# Fitting a nanobody to a greasy, acid-rimmed patch on RimM

How do you cover a hydrophobic surface without stranding the charges around it? That is the problem posed by this site on the ribosome maturation factor RimM from Deinococcus radiodurans. Its strands display methionine, leucine, valine and phenylalanine, while acidic side chains nearby need either water or a polar partner.

The target sequence: MTRPEASGPPDATRLGHLLGPHGVQGGIKLYVLGDPAQVLALKRVYVESRGWLSLRRAEGMPPNLVLYLAGVSSREGAEELRGLQVYATDAELPDLEEGTFYYHDLRGLEVYGAGGERLGTVSDVMDAGHQDLLVVDYGGGTSFVPLQAPYVEVPLAGGKPGAVHLTADAPAGLIGPEPGEEDGAAES

The starting nanobody: QLQLVESGGGLVQAGGSMRLSCAASRNIEGYEVGWHRQAPGKQRELVAKIMLDYPIYADSVKGRFTISRDNTKNTVYLQMNSLKVEDTAVYYCAATNIYNGEWYWGQGTQVTVSS

Modelled complex:
Amino acid sequence: MTRPEASGPPDATRLGHLLGPHGVQGGIKLYVLGDPAQVLALKRVYVESRGWLSLRRAEGMPPNLVLYLAGVSSREGAEELRGLQVYATDAELPDLEEGTFYYHDLRGLEVYGAGGERLGTVSDVMDAGHQDLLVVDYGGGTSFVPLQAPYVEVPLAGGKPGAVHLTADAPAGLIGPEPGEEDGAAES
Amino acid sequence: QLQLVESGGGLVQAGGSMRLSCAASRNIEGYEVGWHRQAPGKQRELVAKIMLDYPIYADSVKGRFTISRDNTKNTVYLQMNSLKVEDTAVYYCAATNIYNGEWYWGQGTQVTVSS
């Protein structure tokens, strides 16, 4: 597959990936990112390379769910879906439960350094599955920041993310002009 | 140790096009790679950079320059169109691993745009 193929539908959130068959009637296990209760409320999901499929039912206990998808009625059919990513649109997802957040809720948030200094604003989030990144506008340009521990923390206020904080484990100078730019003279 | 070698520079008339290449000595997945330029008497400035498939451009080159990468060849390209005399500079390829903050620079390639 060439790199720029669509990773999901527009305005979609990744729910997790499919683990393998459950039973003989087409059930398939889902490794769920975030709150499984959100998936239980959905009427359809987008499955990588297969498109939108109606969710006939979902069942099971966290952390795994079992999905029953339209057109998937056998163990063999479910096996063909192993490893595929699963999405839903942001509009179809319920509000998140305590302790979780959507990546789109990070847009517009202030970004602070380990010393508490304001560094910039989140302008975008790259959800690449294995390399999730913040795109940060620091006023003089744009920087990429790993969206993962131990590099960043996202404290919740009232159940929603309020700001992004780089930790002391983040590389120095990660946000700001690259060497030889606006403040390159300070290196000499 | 990551080594970067630029190529493709030279002399071109204003309004023309040129493509720069930056060949890396090893796999560049996980690296942010970009192009910087330094005109005589000026500070070095970012031209364009790319992480994964997300490009960032300086305002002065938006719409005229396109950055891309080919991970199978460990190479990043800068396609420069509608070149202007003010694009004359030494162009440097630079890469950083954003997880550890180390920077690597090439030796540069001269681009000269004549009127």

Residues are numbered sequentially along each chain, not by an antibody scheme. Every structure and every effect on binding reported here is a computational prediction, not an experimental measurement.

In the starting model, the nanobody's CDR2 lies across target Met126, Leu133, Val135 and Phe144, its CDR3 reaches target Pro146 and Tyr151, and several of its side chains gather around target Glu178. Each round makes swaps in the parent, the best design so far.

## Round 1: Gly30Leu/Thr96Phe

Gly30 in CDR1 only grazes target Gln131, and Thr96 in CDR3 has no steady partner. The calculation strongly disfavors enlarging both. The variant has no reliable docking position, so contacts cannot explain the loss, and the starting design remains the parent.

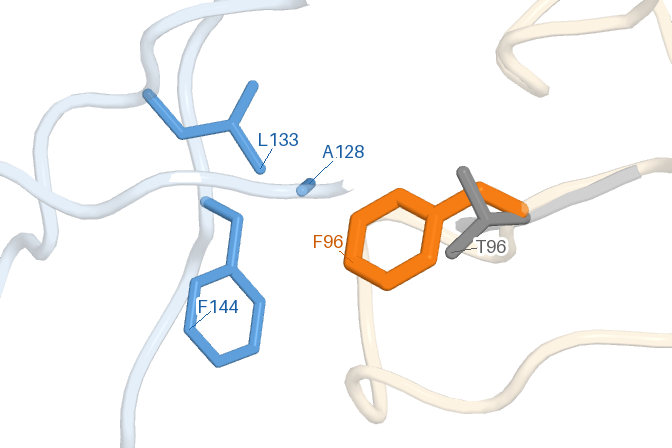
Thr96Phe, with the old side chain in gray, the new one in orange, and target Ala128, Leu133 and Phe144 in blue. The close-ups each come from a single predicted structure, whose polar contacts are dashed; the text counts only contacts that most of the models share.

## Round 2: Glu32Ile/Lys49Gly

Glu32 in CDR1 rests against target Phe144, close to the like charge of target Glu178. Lys49 in CDR2 forms a salt bridge with that glutamate and a hydrogen bond to the backbone of target Thr142.

The modelled interface deteriorates sharply, and both swaps are dropped. No dependable pose emerges. Losing the lysine's polar links may cost more than removing the repulsion can repay.

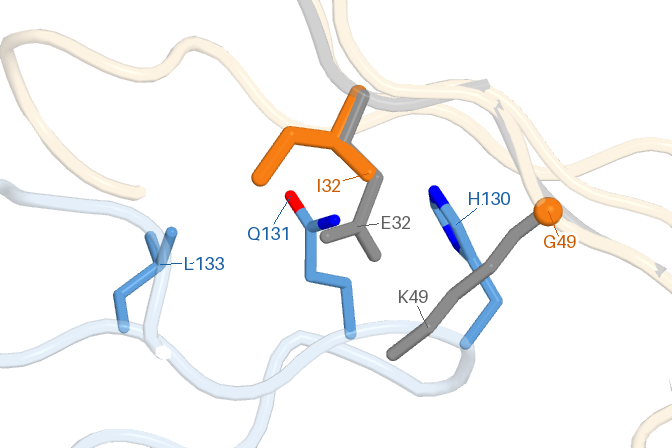
Glu32Ile/Lys49Gly, shown with target His130, Gln131 and Leu133.

## Round 3: Lys49Thr/Asp53Leu

Lys49, the link to target Thr142 and Glu178, now changes along with Asp53, a CDR2 residue that brushes target Met126. This pair is heavily disfavored by the calculation, so the parent stands. The binder's placement is uncertain, but threonine is uncharged and probably too short to do the lysine's job.

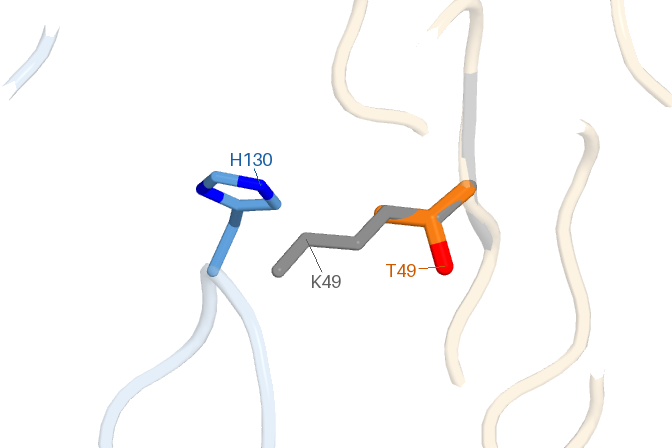
Lys49Thr, shown with target His130.

## Round 4: Met51Tyr/Ile56Tyr

Both of these CDR2 residues lie on the target's strands, Met51 against Leu133 and Phe144, and Ile56 against Thr142 and Phe144. With tyrosines in their place, the modelled interface deteriorates badly, and the variant is set aside. It finds no convincing pose, perhaps because the rings are too bulky for this closely packed region.

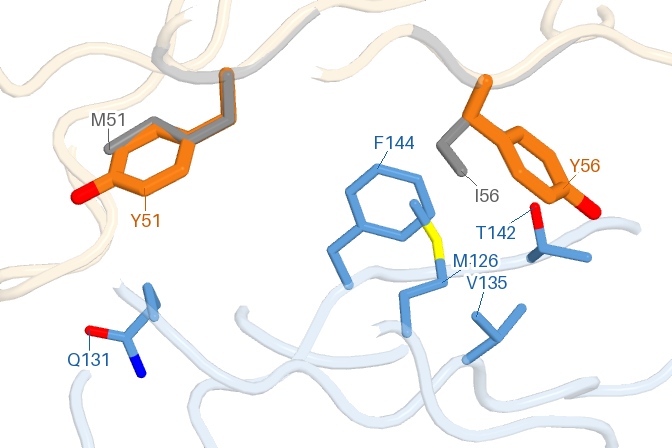
Met51Tyr/Ile56Tyr with target Met126, Gln131, Val135, Thr142 and Phe144.

## Round 5: Gly30Tyr/Ile98Tyr

Gly30 lies just within reach of target Gln131, while Ile98 in CDR3 leans on target Pro146. The calculation disfavors the swaps, and the parent is unchanged. Added bulk is again a possible cause, though the pose is too uncertain to show it.

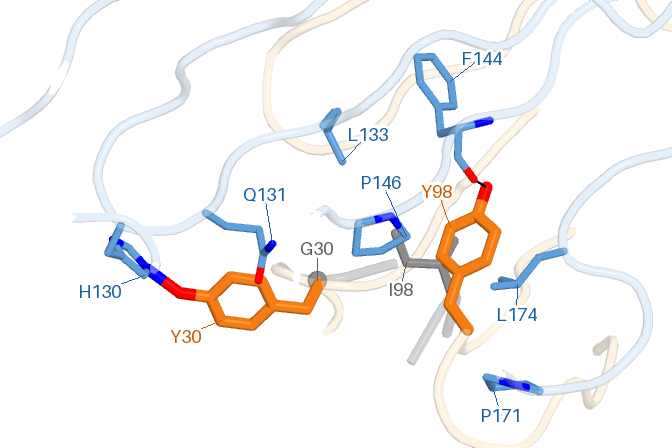
Gly30Tyr/Ile98Tyr amid target residues including Gln131, Pro146 and Leu174.

## Round 6: Glu32Gln/Ile98Val

Glu32 touches target Phe144 and holds its negative charge near target Glu178, and Ile98 meets target Pro146. The modelled interface improves, and this variant becomes the parent.

Gln32 keeps the phenylalanine contact and now hydrogen-bonds to target Glu178, while the smaller Val98 still reaches the proline. Glutamine has nearly the shape of glutamate, but its neutral amide can donate a hydrogen bond. Turning repulsion into attraction is the likeliest explanation, although neither swap is tested alone.

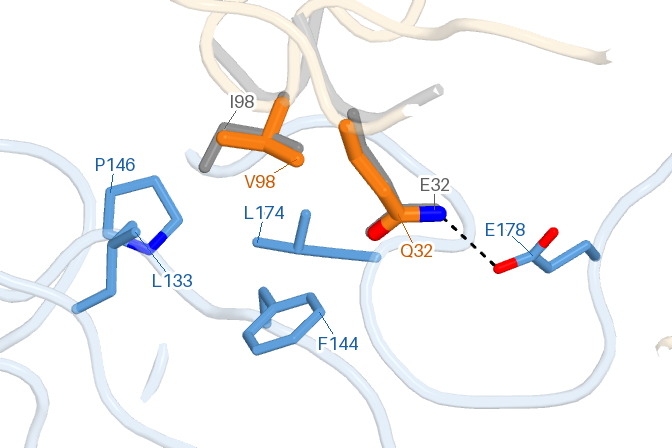
Glu32Gln/Ile98Val with target Leu133, Phe144, Pro146, Leu174 and Glu178.

## Round 7: Gly30Leu/Ile56Val

Gly30 still skims target Gln131, and Ile56 sits over target Thr142 and Phe144. The pair is favored by the calculation, and both swaps are carried forward.

Val56 keeps the same partners, and Leu30 makes only glancing contact with the glutamine. The differences appear elsewhere: binder Leu52 gains contact with target Ala128 and Leu133, binder Tyr99 meets target Gln131, and binder Tyr54 loses its hydrogen bond to target Asp124. The loops may be settling into a closer fit, for which either swap could be responsible.

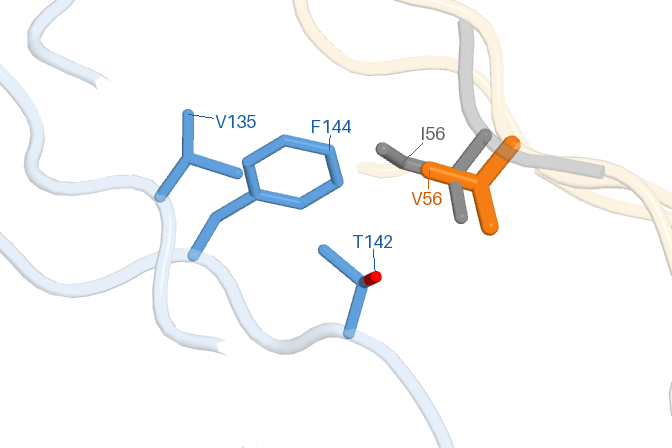
Ile56Val with target Val135, Thr142 and Phe144.

## Round 8: Leu52Gly/Tyr54Arg

In CDR2, Leu52 covers target Met126, Ala128 and Leu133, and Tyr54 lies against target Asp124, Met126, Val135 and Phe144. The modelled interface deteriorates, so the parent is kept.

Arg54 forms a salt bridge with target Asp124 and retains the tyrosine's hydrophobic partners, but Gly52 hardly reaches the target. Although CDR1 picks up some contacts, binder Gln32 leaves target Phe144, and the framework loses links to target Glu178 and Glu181. The new charge pair apparently cannot make up for the lost packing.

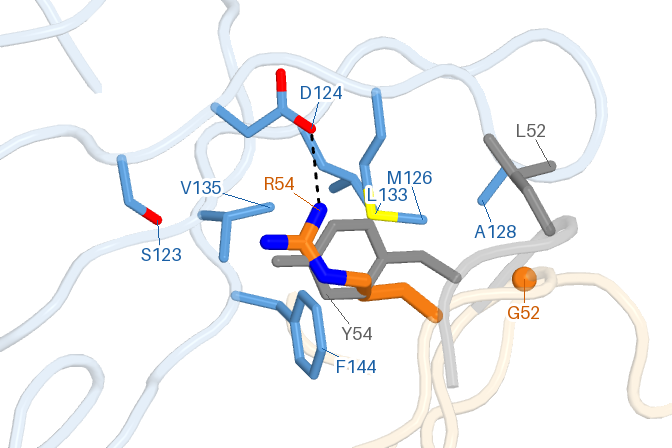
Leu52Gly/Tyr54Arg with target residues including Asp124, Met126, Leu133 and Phe144.

## Round 9: Leu30Tyr/Lys49Tyr

Leu30 is at the fringe of target Gln131. Lys49 bonds to target Thr142 and Glu178 and also rests on target Phe144. The calculation strongly disfavors the tyrosines, and neither is kept. There is no trustworthy pose to inspect, but the result fits the idea that position 49 needs its positive charge.

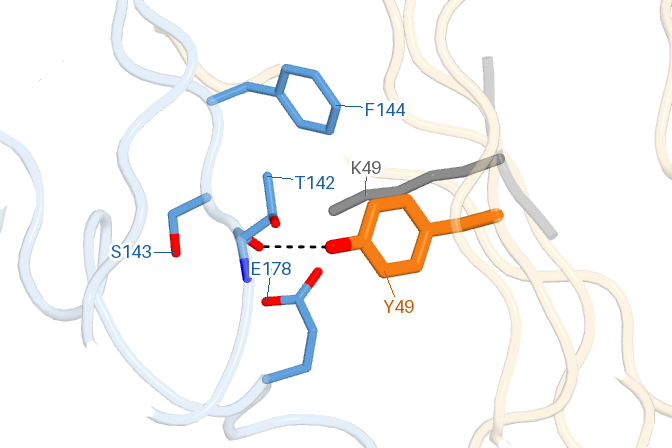
Lys49Tyr with target Thr142, Ser143, Phe144 and Glu178.

## Round 10: Met51Asn/Val56Tyr

Met51 nestles among target Met126, Leu133 and Phe144, with Val56 against target Thr142 and Phe144. A large deterioration of the modelled interface follows, leaving the parent in place.

The variant cannot be docked with confidence. A polar asparagine is probably a poor match for the greasy surroundings of position 51. However, this round shares Tyr56 with round 4, so that ring could account for both results.

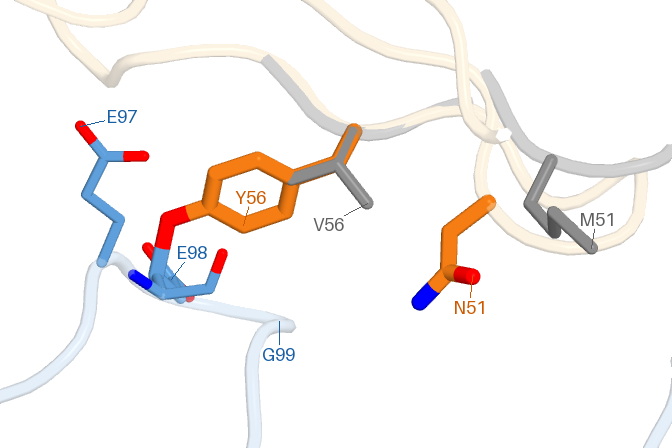
Met51Asn/Val56Tyr, shown with target Glu97, Glu98 and Gly99.

## Round 11: Thr96Phe

Thr96 in CDR3 still makes no lasting contact with the target. The calculation favors the swap, and Phe96 joins the parent.

The new ring reaches target Leu174, likely burying hydrophobic surface that threonine leaves uncovered. Here the credit belongs to a single swap. Both swaps from round 1 are now in the parent, which suggests that their effect depends on the rest of the binder, since changed at positions 32, 56 and 98.

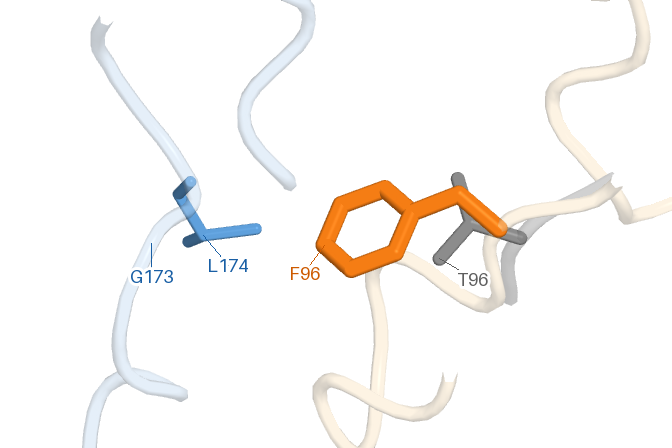
Thr96Phe with target Gly173 and Leu174.

## Round 12: Gln32Trp/Phe96Ile

Gln32 touches target Phe144 and hydrogen-bonds to target Glu178, while Phe96 lies on target Leu174. The modelled interface deteriorates steeply, and the swaps are discarded. No clear pose results. Tryptophan may be too large for the glutamine's niche, and isoleucine may fall short of the leucine.

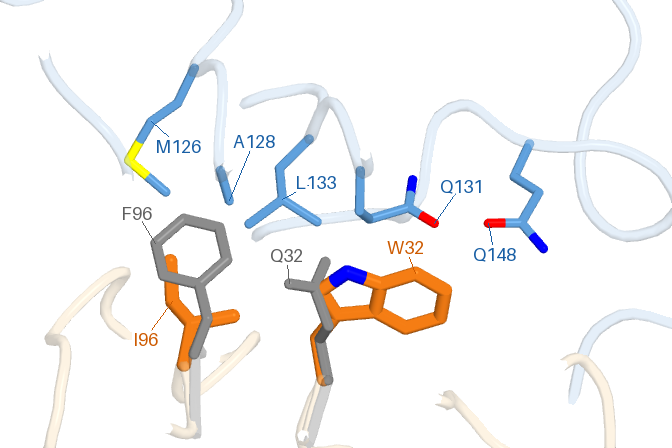
Gln32Trp/Phe96Ile, shown with target Met126, Ala128, Gln131, Leu133 and Gln148.

## Round 13: Tyr54Leu/Trp103Tyr

Tyr54 covers target Met126, Val135 and Phe144, and Trp103 in CDR3 rests against target Glu178 and Pro179. This combination is disfavored by the calculation and goes no further.

Leu54 keeps the same partners, and Tyr103 holds the proline while hydrogen-bonding to the glutamate. Binder Met51 loses touch with target Met126, but other contacts form elsewhere. The contacts offer no clear explanation; the smaller side chains may simply bury less surface.

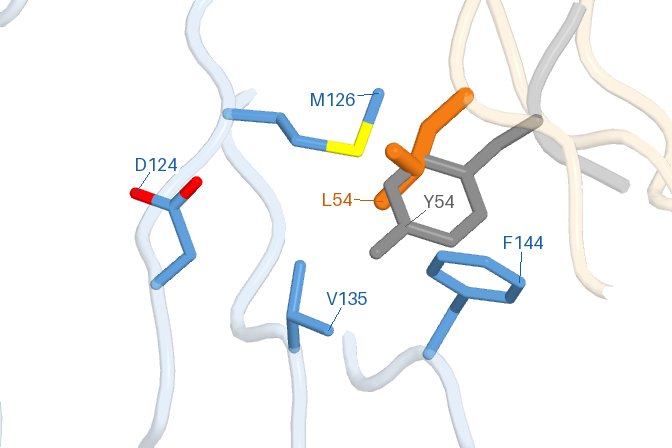
Tyr54Leu with target Asp124, Met126, Val135 and Phe144.

## Round 14: Gln32Glu/Tyr54Arg

Gln32 hydrogen-bonds to target Glu178 beside target Phe144, and Tyr54 lies on the hydrophobic strands. The calculation disfavors the pair by a wide margin, and the parent stays.

The pose is unreliable this time. Arg54 is compatible with a defined pose in round 8, so suspicion falls on the restored negative charge near target Glu178, though the two variants differ in other ways too.

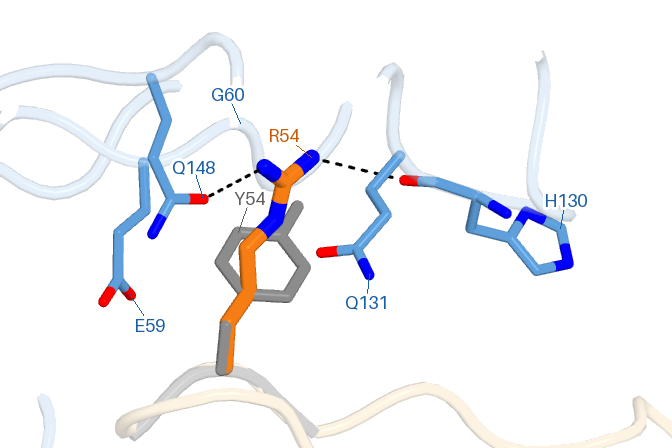
Tyr54Arg, shown with target Glu59, Gly60, His130, Gln131 and Gln148.

## Round 15: Leu30Gln/Val56Lys

In this parent, Leu30 sits against target Gln131, and Val56 against target Thr142 and Phe144. The modelled interface deteriorates greatly, and neither swap is adopted.

Gln30 makes hydrogen bonds to target Gln131 and the backbone of target His130. Meanwhile binder Lys56 and Gln32 are both out of contact with target Phe144, and binder Leu46 loses its backbone hydrogen bond to target Glu181. New bonds at the rim seem a poor trade for packing at the center.

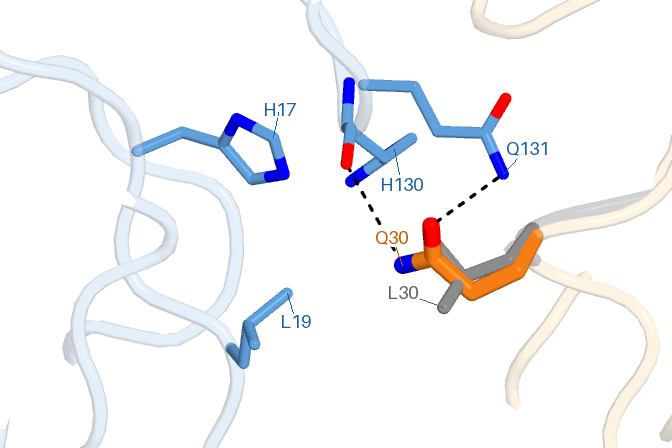
Leu30Gln, shown with target His17, Leu19, His130 and Gln131.

## What this target wants

The best design is the parent from round 11, which carries Gly30Leu/Glu32Gln/Ile56Val/Thr96Phe/Ile98Val. The calculation strongly favors it over the start, and its interface is predicted with confidence.

Its sequence: QLQLVESGGGLVQAGGSMRLSCAASRNIELYQVGWHRQAPGKQRELVAKIMLDYPVYADSVKGRFTISRDNTKNTVYLQMNSLKVEDTAVYYCAAFNVYNGEWYWGQGTQVTVSS

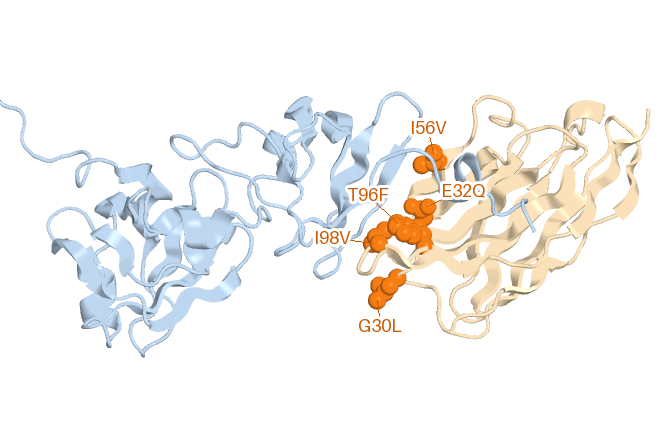
The whole final complex, with the target in pale blue, the binder in pale orange and the side chains that differ from the start as orange spheres.

The predictions favor a close hydrophobic cover over target Phe144 and its neighbors. The binder supplies it with a flexible Met51, an aliphatic Leu52, an aromatic Tyr54 and a compact Val56. In CDR3, the predictions favor an aromatic ring at 96 for target Leu174, alongside a small Val98 on target Pro146 and Leu174, Tyr99 on target Pro146 and Tyr151, and the broad Trp103 on target Glu178 and Pro179.

Around target Glu178, the preference is for a positive lysine at binder position 49 and a neutral hydrogen-bond donor, glutamine, at 32. Every variant lacking Lys49 is strongly disfavored, though each carries a second swap.

With the same caution about paired swaps, the predictions argue against an acid or a very large ring at 32, bulk or charge at 56, and trimming the hydrophobic side chains at 52 and 54. Extra hydrogen bonds and salt bridges at the edge are not predicted to help binding when they come at the expense of the central packing.